The target is Immunity protein 22 from *Pedobacter miscanthi*.

Target sequence: MKFENKLGKTMYISPTERMKVIHLWMGNTALDEKTYYEYFEQEEKISHFGRNIGLDEEYDEDMIGILPIFEKPVTVQEVLQKKVPIDISSISAAIKAAGQAGINTVNAVFYITDSSITVKEPHQADYNGLSYIGAFKSAL

Starting minibinder sequence: SLEERQQEEAVRVANRTARMVHERGFTEEVAEEIRRLIEEYRHNEFVVEELEKILAVVERNIAAERQ

Here is the predicted structure of the unmutated complex.
């Protein structure tokens, strides 16, 4: 849904429209939690995450999900079913994409539900110890 | 206009709600808070529309954990 101001121009995109696409990173990081979370820090600057995906401004912190590092690896299917707002219809594709990257179990996941984001190419092999799995339909 | 102010409010409330979901996950406590927000903003149809969509996501994921 788009909203317009009184001048008839689109001033914003509905948050749920922005959230319809989810970008997903998964893998097995060896970082400690402090270092892992520092990747996302912005504090009036572009985070390391933002630089890695090619942003020229801060990402929207309302749209990101950063799961705590798991003490024991969890299957990709379980984390996508229980912890990630990916649409059910996209879970099989995300599992396949993770498998093509050699990922069957994970200790870390983060995602951003923001359709305005394009992850810059060429994709890096490593984002904070994780792999970029792709863009999928969000459950939102 | 009133419509524009209500739309701007919907952006703020939905963003805050999305952040709550990303930080706290798909739990009954989060669903209850979203229901409370829907009641609080019941006269702003733009807020209600956005929050009902988010609530449906939370409810579906809660239900999936009971399989």
């Amino acid at each position: 849904m788009k909203f317009e101001n009184k001048l008839g121009k689109t001033m914003y995109i509905s948050p749920t429209e922005r959230m319809k696409v989810i970008h997903l990173w998964m893998g097995n990081t060896a970082l400690d939690e402090k270092t892992y979370y520092e990747y996302f820090e912005q504090e009036e600057k572009i985070s390391h995450f933002g630089r890695n995906i090619g942003l020229d401004e801060e990402y929207d912190e309302d749209m990101i999900g950063i799961l705590p590092i798991f003490e024991k690896p969890v299957t990709v299917q379980e984390v996508l079913q229980k912890k990630v707002p990916i649409d059910i219809s996209s879970i099989s594709a995300a599992i396949k994409a993770a498998g093509q990257a050699g990922i069957n179990t994970v200790n870390a996941v983060f995602y951003i539900t923001d359709s305005s984001i394009t992850v810059k190419e060429p994709h890096q092999a490593d984002y904070n110890g994780l792999s970029y799995i792709g863009a999928f339909k969000s459950a939102l | 206009s009133l419509e524009e102010r209500q739309q701007e409010e919907a952006v703020r409330v939905a963003n805050r709600t999305a952040r709550m979901v990303h930080e706290r996950g798909f739990t009954e406590e989060v669903a209850e808070e979203i229901r409370r927000l829907i009641e609080e903003y019941r006269h702003n149809e733009f807020v209600v529309e956005e929050l009902e969509k988010i609530l449906a996501v939370v409810e579906r994921n809660i239900a999936a954990e009971r399989q």

Every structure and every effect on binding described here comes from computation, and none has been measured in an experiment.

## Trial 1: Phe46 and Glu65

With p.Phe46Met and p.Glu65Ile, both in the binder's third helix, predicted binding is about the same as for the starting design, which serves as the first reference. Neither original residue has a stable contact with the target. The flexible Met46 reaches the target's Tyr12, while Ile65 stays out of the interface. The added contact brings no evident benefit, and neither change is kept.

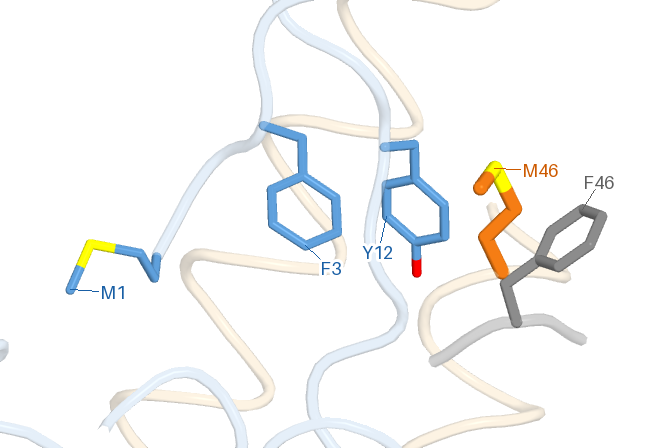
The p.Phe46Met change near target Met1, Phe3 and Tyr12, with the old side chain gray, the new one orange and target residues blue, as in all the close-ups. These views use one predicted model apiece and draw its polar contacts as dashes; the description keeps to bonds found in a majority of the models.

## Trial 2: Ala14 and Asn15

Together, p.Ala14Phe and p.Asn15Tyr in the first helix are predicted to destabilize the complex. In the reference, Ala14 lies against the target's Pro15 and Asn15 against its Asp62. The variant cannot be placed reliably on the target, so its contacts are unknown. Two aromatic rings may be too bulky for such a close approach, though either change could be responsible. Both are discarded.

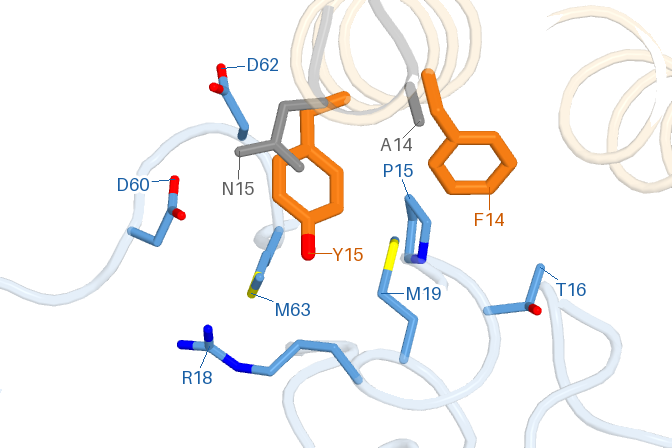
The p.Ala14Phe and p.Asn15Tyr changes, with target residues including Pro15, Met19, Asp60, Asp62 and Met63.

## Trial 3: Ala10

The modelled interaction gets weaker with p.Ala10Leu, also in the first helix. Ala10 only grazes the target's Pro15, and the leucine variant has no well-defined binding position. A longer side chain can fill a gap, but here it may crowd the edge of the interface. The reference keeps its alanine.

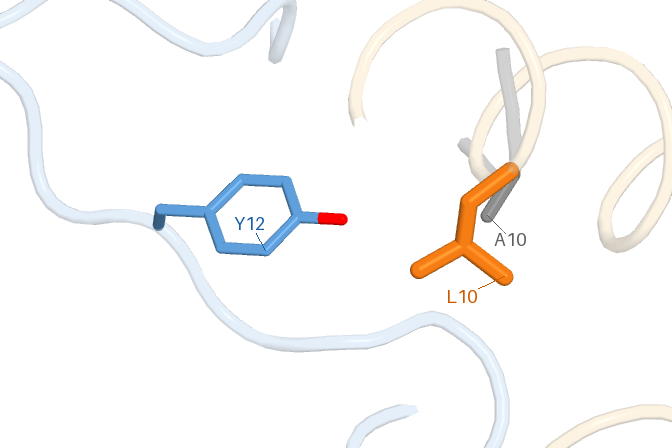
The p.Ala10Leu change beside target Tyr12.

## Trial 4: Gln7

Near the start of the first helix, p.Gln7Asp is expected to reduce affinity. Gln7 rests against the target's Phe3, whereas the variant's placement is uncertain. Aspartate is shorter, charged and less favorable in a helix, so it is plausibly a poorer neighbor for an aromatic ring. Gln7 stays.

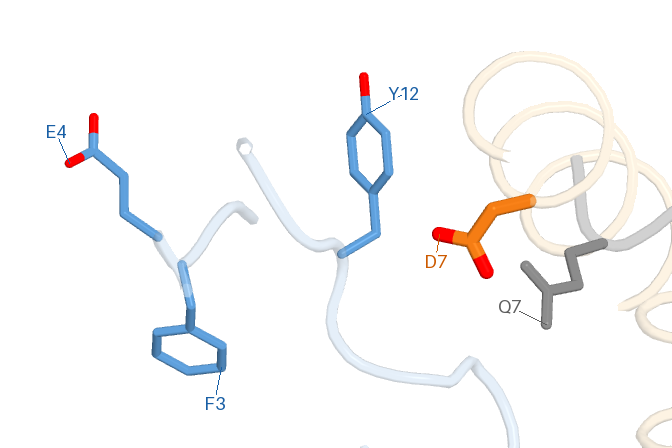
The p.Gln7Asp change with target Phe3, Glu4 and Tyr12.

## Trial 5: Ile54

The third-helix change p.Ile54Leu leaves predicted affinity essentially level. Ile54 touches both Thr16 and Met19 of the target, while leucine touches only Thr16. The two side chains share their size and nonpolar character, which may matter more here than the exact branching. The reference is unchanged.

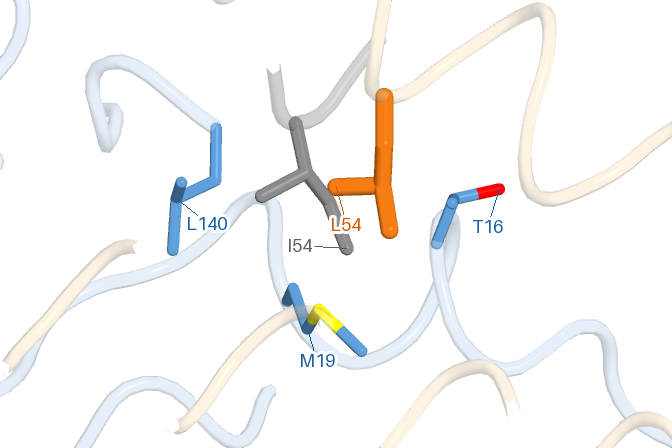
The p.Ile54Leu change among target Thr16, Met19 and Leu140.

## Trial 6: Phe46 and Ile54

When p.Phe46Met is paired with p.Ile54Ser, predicted binding is weaker. Phe46 has no consistent partner in the reference, Ile54 meets the target's Thr16 and Met19, and the variant yields no dependable model of the complex. A small, polar serine would remove the nonpolar bulk that isoleucine and leucine both supply. That is a plausible cause, since Met46 is tolerated in trial 1, but serine is not tested alone. The pair is dropped.

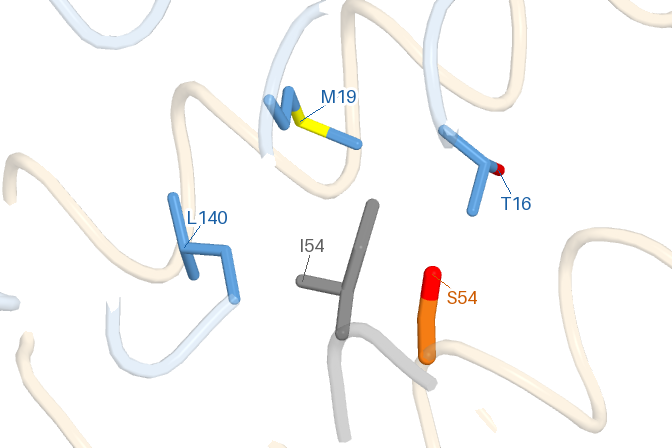
The p.Ile54Ser change with target Thr16, Met19 and Leu140.

## Trial 7: Glu50

Predicted affinity is far lower with p.Glu50Asn in the third helix. Glu50 hydrogen-bonds to the target's Ser14 and Thr16, including the Thr16 backbone, and lies against Ser14 and Pro15. These residues mark the start of a target helix, where exposed backbone NH groups and nearby hydroxyls make a natural site for a carboxylate.

The asparagine variant has no reliable binding position. Shorter and uncharged, its side chain probably cannot reproduce this network. Glu50 is retained.

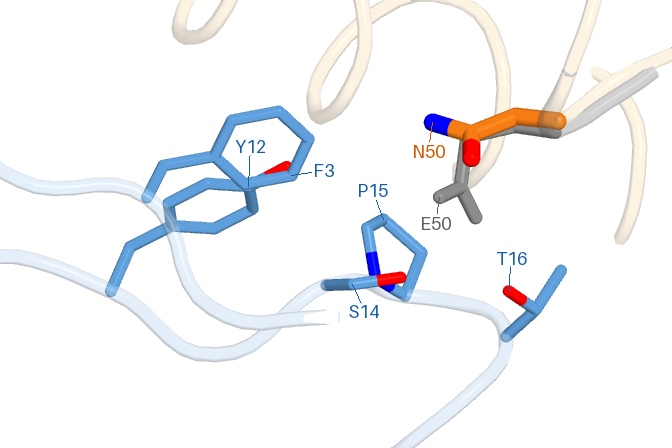
The p.Glu50Asn variant laid onto the reference pose, near target Tyr12, Ser14, Pro15 and Thr16.

## Trial 8: Lys53

One turn further along the third helix, p.Lys53Leu is predicted to destabilize the complex. Lys53 leans on the target's Thr16, and with leucine the binder's position becomes uncertain. Lysine can offer its hydrocarbon stem while keeping its charged tip in water, which a branched nonpolar residue cannot do. That may be the difference, although the contacts do not settle it. The change is not kept.

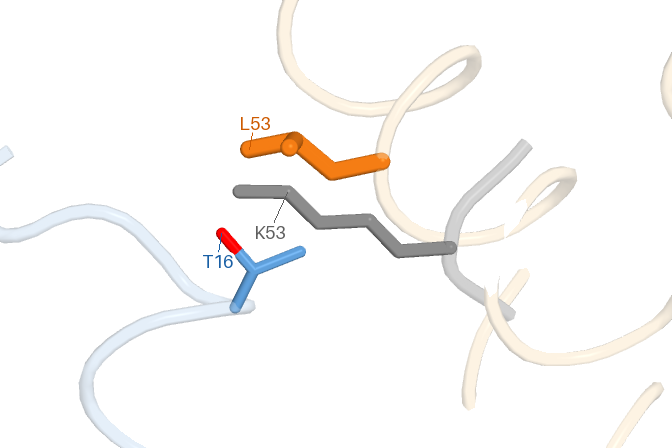
The p.Lys53Leu change next to target Thr16.

## Trial 9: Asn61

The modelled interaction gets much stronger with p.Asn61Arg, late in the third helix. Asn61 makes no lasting contact, but arginine hydrogen-bonds to the backbone of the target's Val84 and Ile86. Its length and its guanidinium group, a good donor to carbonyl oxygens, probably let it bridge a gap that asparagine cannot span.

Other contacts shift too. Binder Asn15 gains the target's Met63, and Phe26, in the loop after the first helix, gains Lys82 and Lys83, while binder Ile54 loses Met19. This variant becomes the reference.

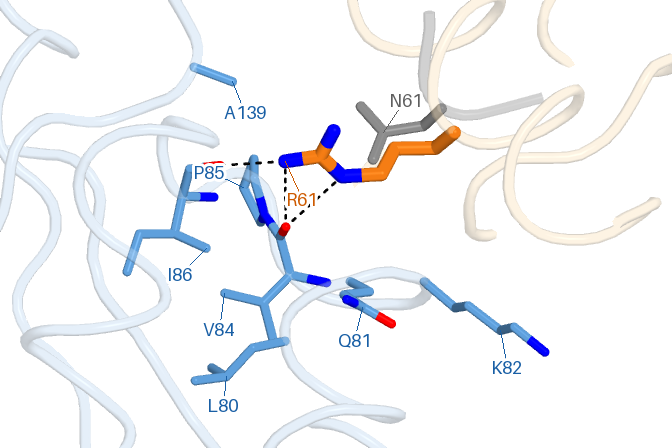
The p.Asn61Arg change with target residues including Lys82, Val84, Pro85 and Ile86.

## Trial 10: Phe46

Against the new reference, p.Phe46Tyr makes little difference to predicted binding. In this model Phe46 does sit against the target's Tyr12, and tyrosine does the same. The ring is preserved and the added hydroxyl finds no hydrogen-bond partner on the target, which fits the unchanged result. Phe46 remains.

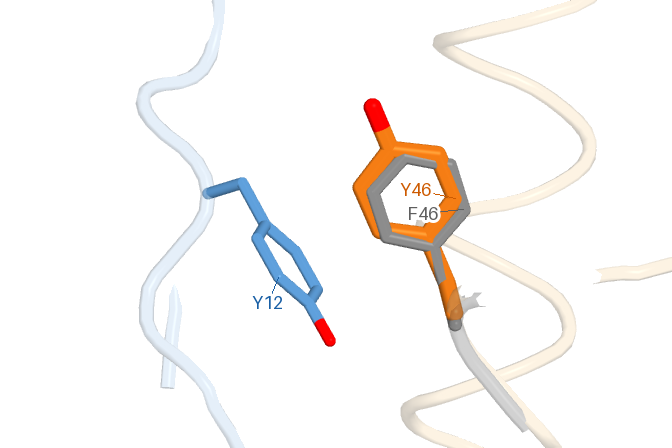
The p.Phe46Tyr change beside target Tyr12.

## Trial 11: His22

Toward the end of the first helix, p.His22Arg is expected to enhance affinity. In the reference, His22 touches the target's Met63, Ile64, Gly65 and Tyr111, and hydrogen-bonds to Tyr111. Arginine instead hydrogen-bonds to the Asp62 backbone and to Thr113, and lies along Pro85, Thr113 and Leu140. A long stem with a polar tip seems well suited to this mixture of nonpolar surface and oxygen acceptors.

Elsewhere, binder Asn15 gives up its contact with the target's Asp62 and forms a hydrogen bond to Asp60, and binder Val21 and Phe26 both meet Leu140. Binder Val11 loses the target's Pro15, and Arg19 loses a salt bridge to Glu61. The gain may therefore reflect this wider adjustment as well as the arginine's own bonds. The new reference carries Arg22 and Arg61.

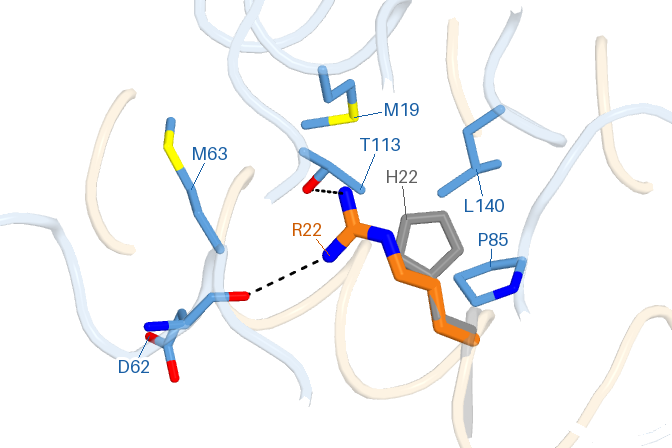
The p.His22Arg change, with the old binder laid onto the new pose, among target Met19, Asp62, Met63, Pro85, Thr113 and Leu140.

## Trial 12: Arg16

Predicted affinity holds roughly steady with p.Arg16Lys in the first helix. Both side chains merely brush the target's Asp62. Exchanging one positive residue for another at so marginal a contact apparently matters little, and Arg16 stays.

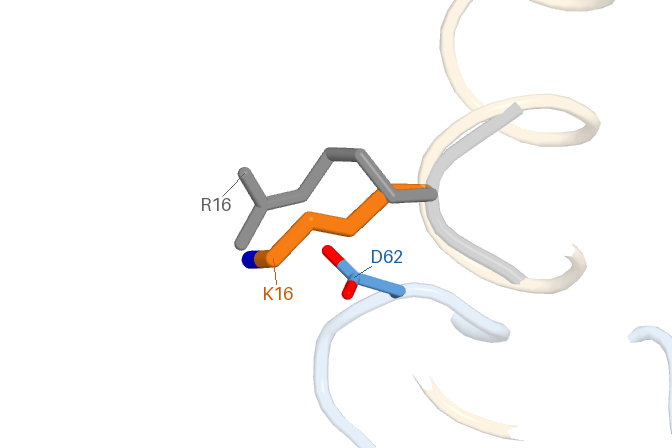
The p.Arg16Lys change near target Asp62.

## Trial 13: Glu39

In the second helix, p.Glu39Ala has no appreciable effect on the modelled interaction. Neither glutamate nor alanine engages the target, so the lost charge has no direct partner there to miss it. The reference stands.

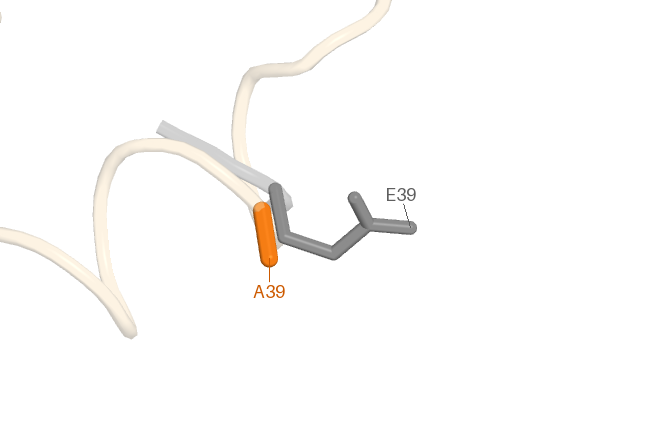
The p.Glu39Ala change, with no target residue close enough to be drawn.

## Trial 14: Arg16 and Arg19

Combining p.Arg16Lys with p.Arg19Lys in the first helix leaves predicted binding much as it is. Lys19 preserves both the close contact and the salt bridge that Arg19 makes with the target's Asp62. Lys16 now forms a salt bridge to the same aspartate, which Arg16 only skims. Either basic residue seems adequate here, and an extra ion pair may add little when water competes for the charges. Both arginines are retained.

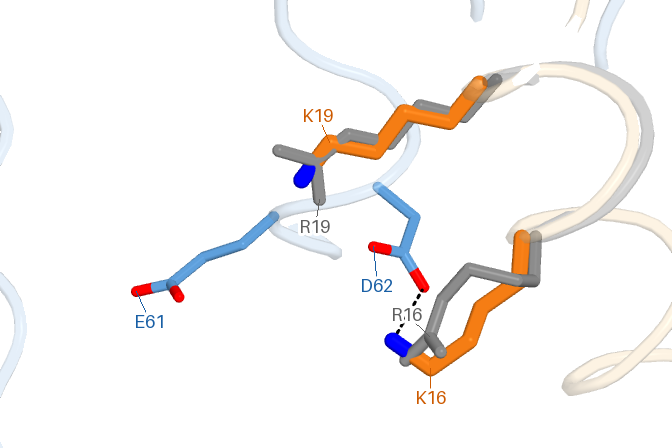
The p.Arg16Lys and p.Arg19Lys changes with target Glu61 and Asp62.

## Trial 15: Phe46

Tried on the reference that now contains Arg22, p.Phe46Tyr again leaves predicted affinity about the same. Either ring rests on the target's Tyr12. As in trial 10, the hydroxyl appears to be tolerated without contributing, and the change is not adopted.

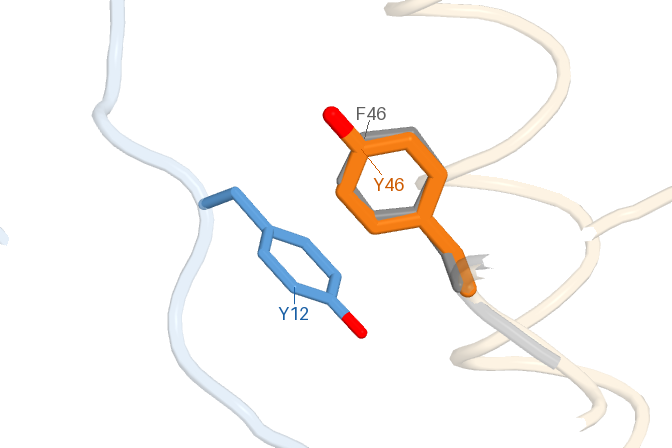
The p.Phe46Tyr change and target Tyr12.

## Trial 16: Ala14 and Ala18

The first-helix pair p.Ala14Val and p.Ala18Gly is predicted to stabilize the complex. Val14 keeps alanine's contact with the target's Pro15 and offers more nonpolar surface. Ala18 lies against the target's Met19, whereas Gly18 only lightly touches Met19 and Leu140.

A modest enlargement at one site and a trim on the next turn may seat the helix better, even though glycine usually costs helical stability. The contacts alone do not explain the gain, and neither change can be credited separately. Both are carried forward.

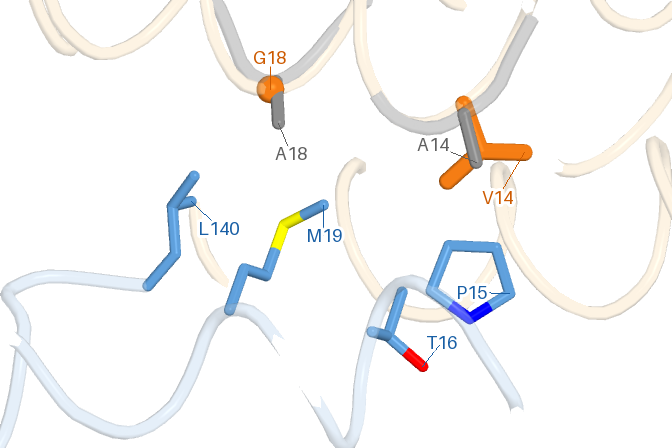
The p.Ala14Val and p.Ala18Gly changes with target Pro15, Thr16, Met19 and Leu140.

## The resulting design

The best design overall comes from trial 16 and carries p.Ala14Val, p.Ala18Gly, p.His22Arg and p.Asn61Arg. Its predicted binding is far stronger than that of the starting design, and its interface is modelled with confidence.

Final minibinder sequence: SLEERQQEEAVRVVNRTGRMVRERGFTEEVAEEIRRLIEEYRHNEFVVEELEKILAVVERRIAAERQ

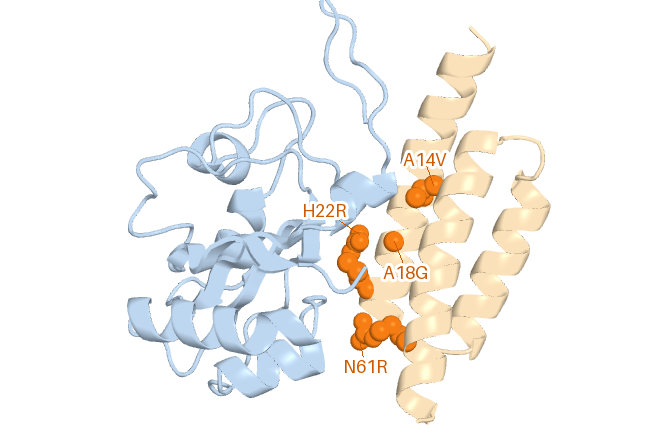
The whole final complex, with the target pale blue, the binder pale orange and the side chains that differ from the start as orange spheres.

## What this target wants from a binder

The predictions favor a binder whose first and third helices present well-placed polar groups among closely fitted nonpolar ones. Glutamate at binder position 50 appears central, bonding to the target's Ser14 and Thr16. Arginine is favored at 22, where it reaches the target's Asp62 backbone and Thr113, and at 61. Arg61 brings the largest predicted gain, but its backbone bonds to Val84 and Ile86 are not among the final model's steady contacts, so its exact role is less certain. At 19, either arginine or lysine can pair with the target's Asp62, and Asn15 bonds to the nearby Asp60.

For the nonpolar fit, the predictions favor valine at 14, against the target's Pro15, together with glycine at 18, and accept isoleucine or leucine at 54, against Thr16. Binder Gln7, Val11 and Phe46 cover the target's Tyr12, Lys53 rests on Thr16, and Val21, Phe26 and Val57 gather around Leu140. Of these, Val11, Val21, Phe26 and Val57 are untested. The changes tried at 16 and 39, and tyrosine at 46, make little predicted difference.

Above all, the predictions argue against replacing Glu50 with asparagine. They also disfavor aspartate at 7, leucine at 10 or 53, aromatic rings at 14 and 15 together, and serine at 54 combined with methionine at 46.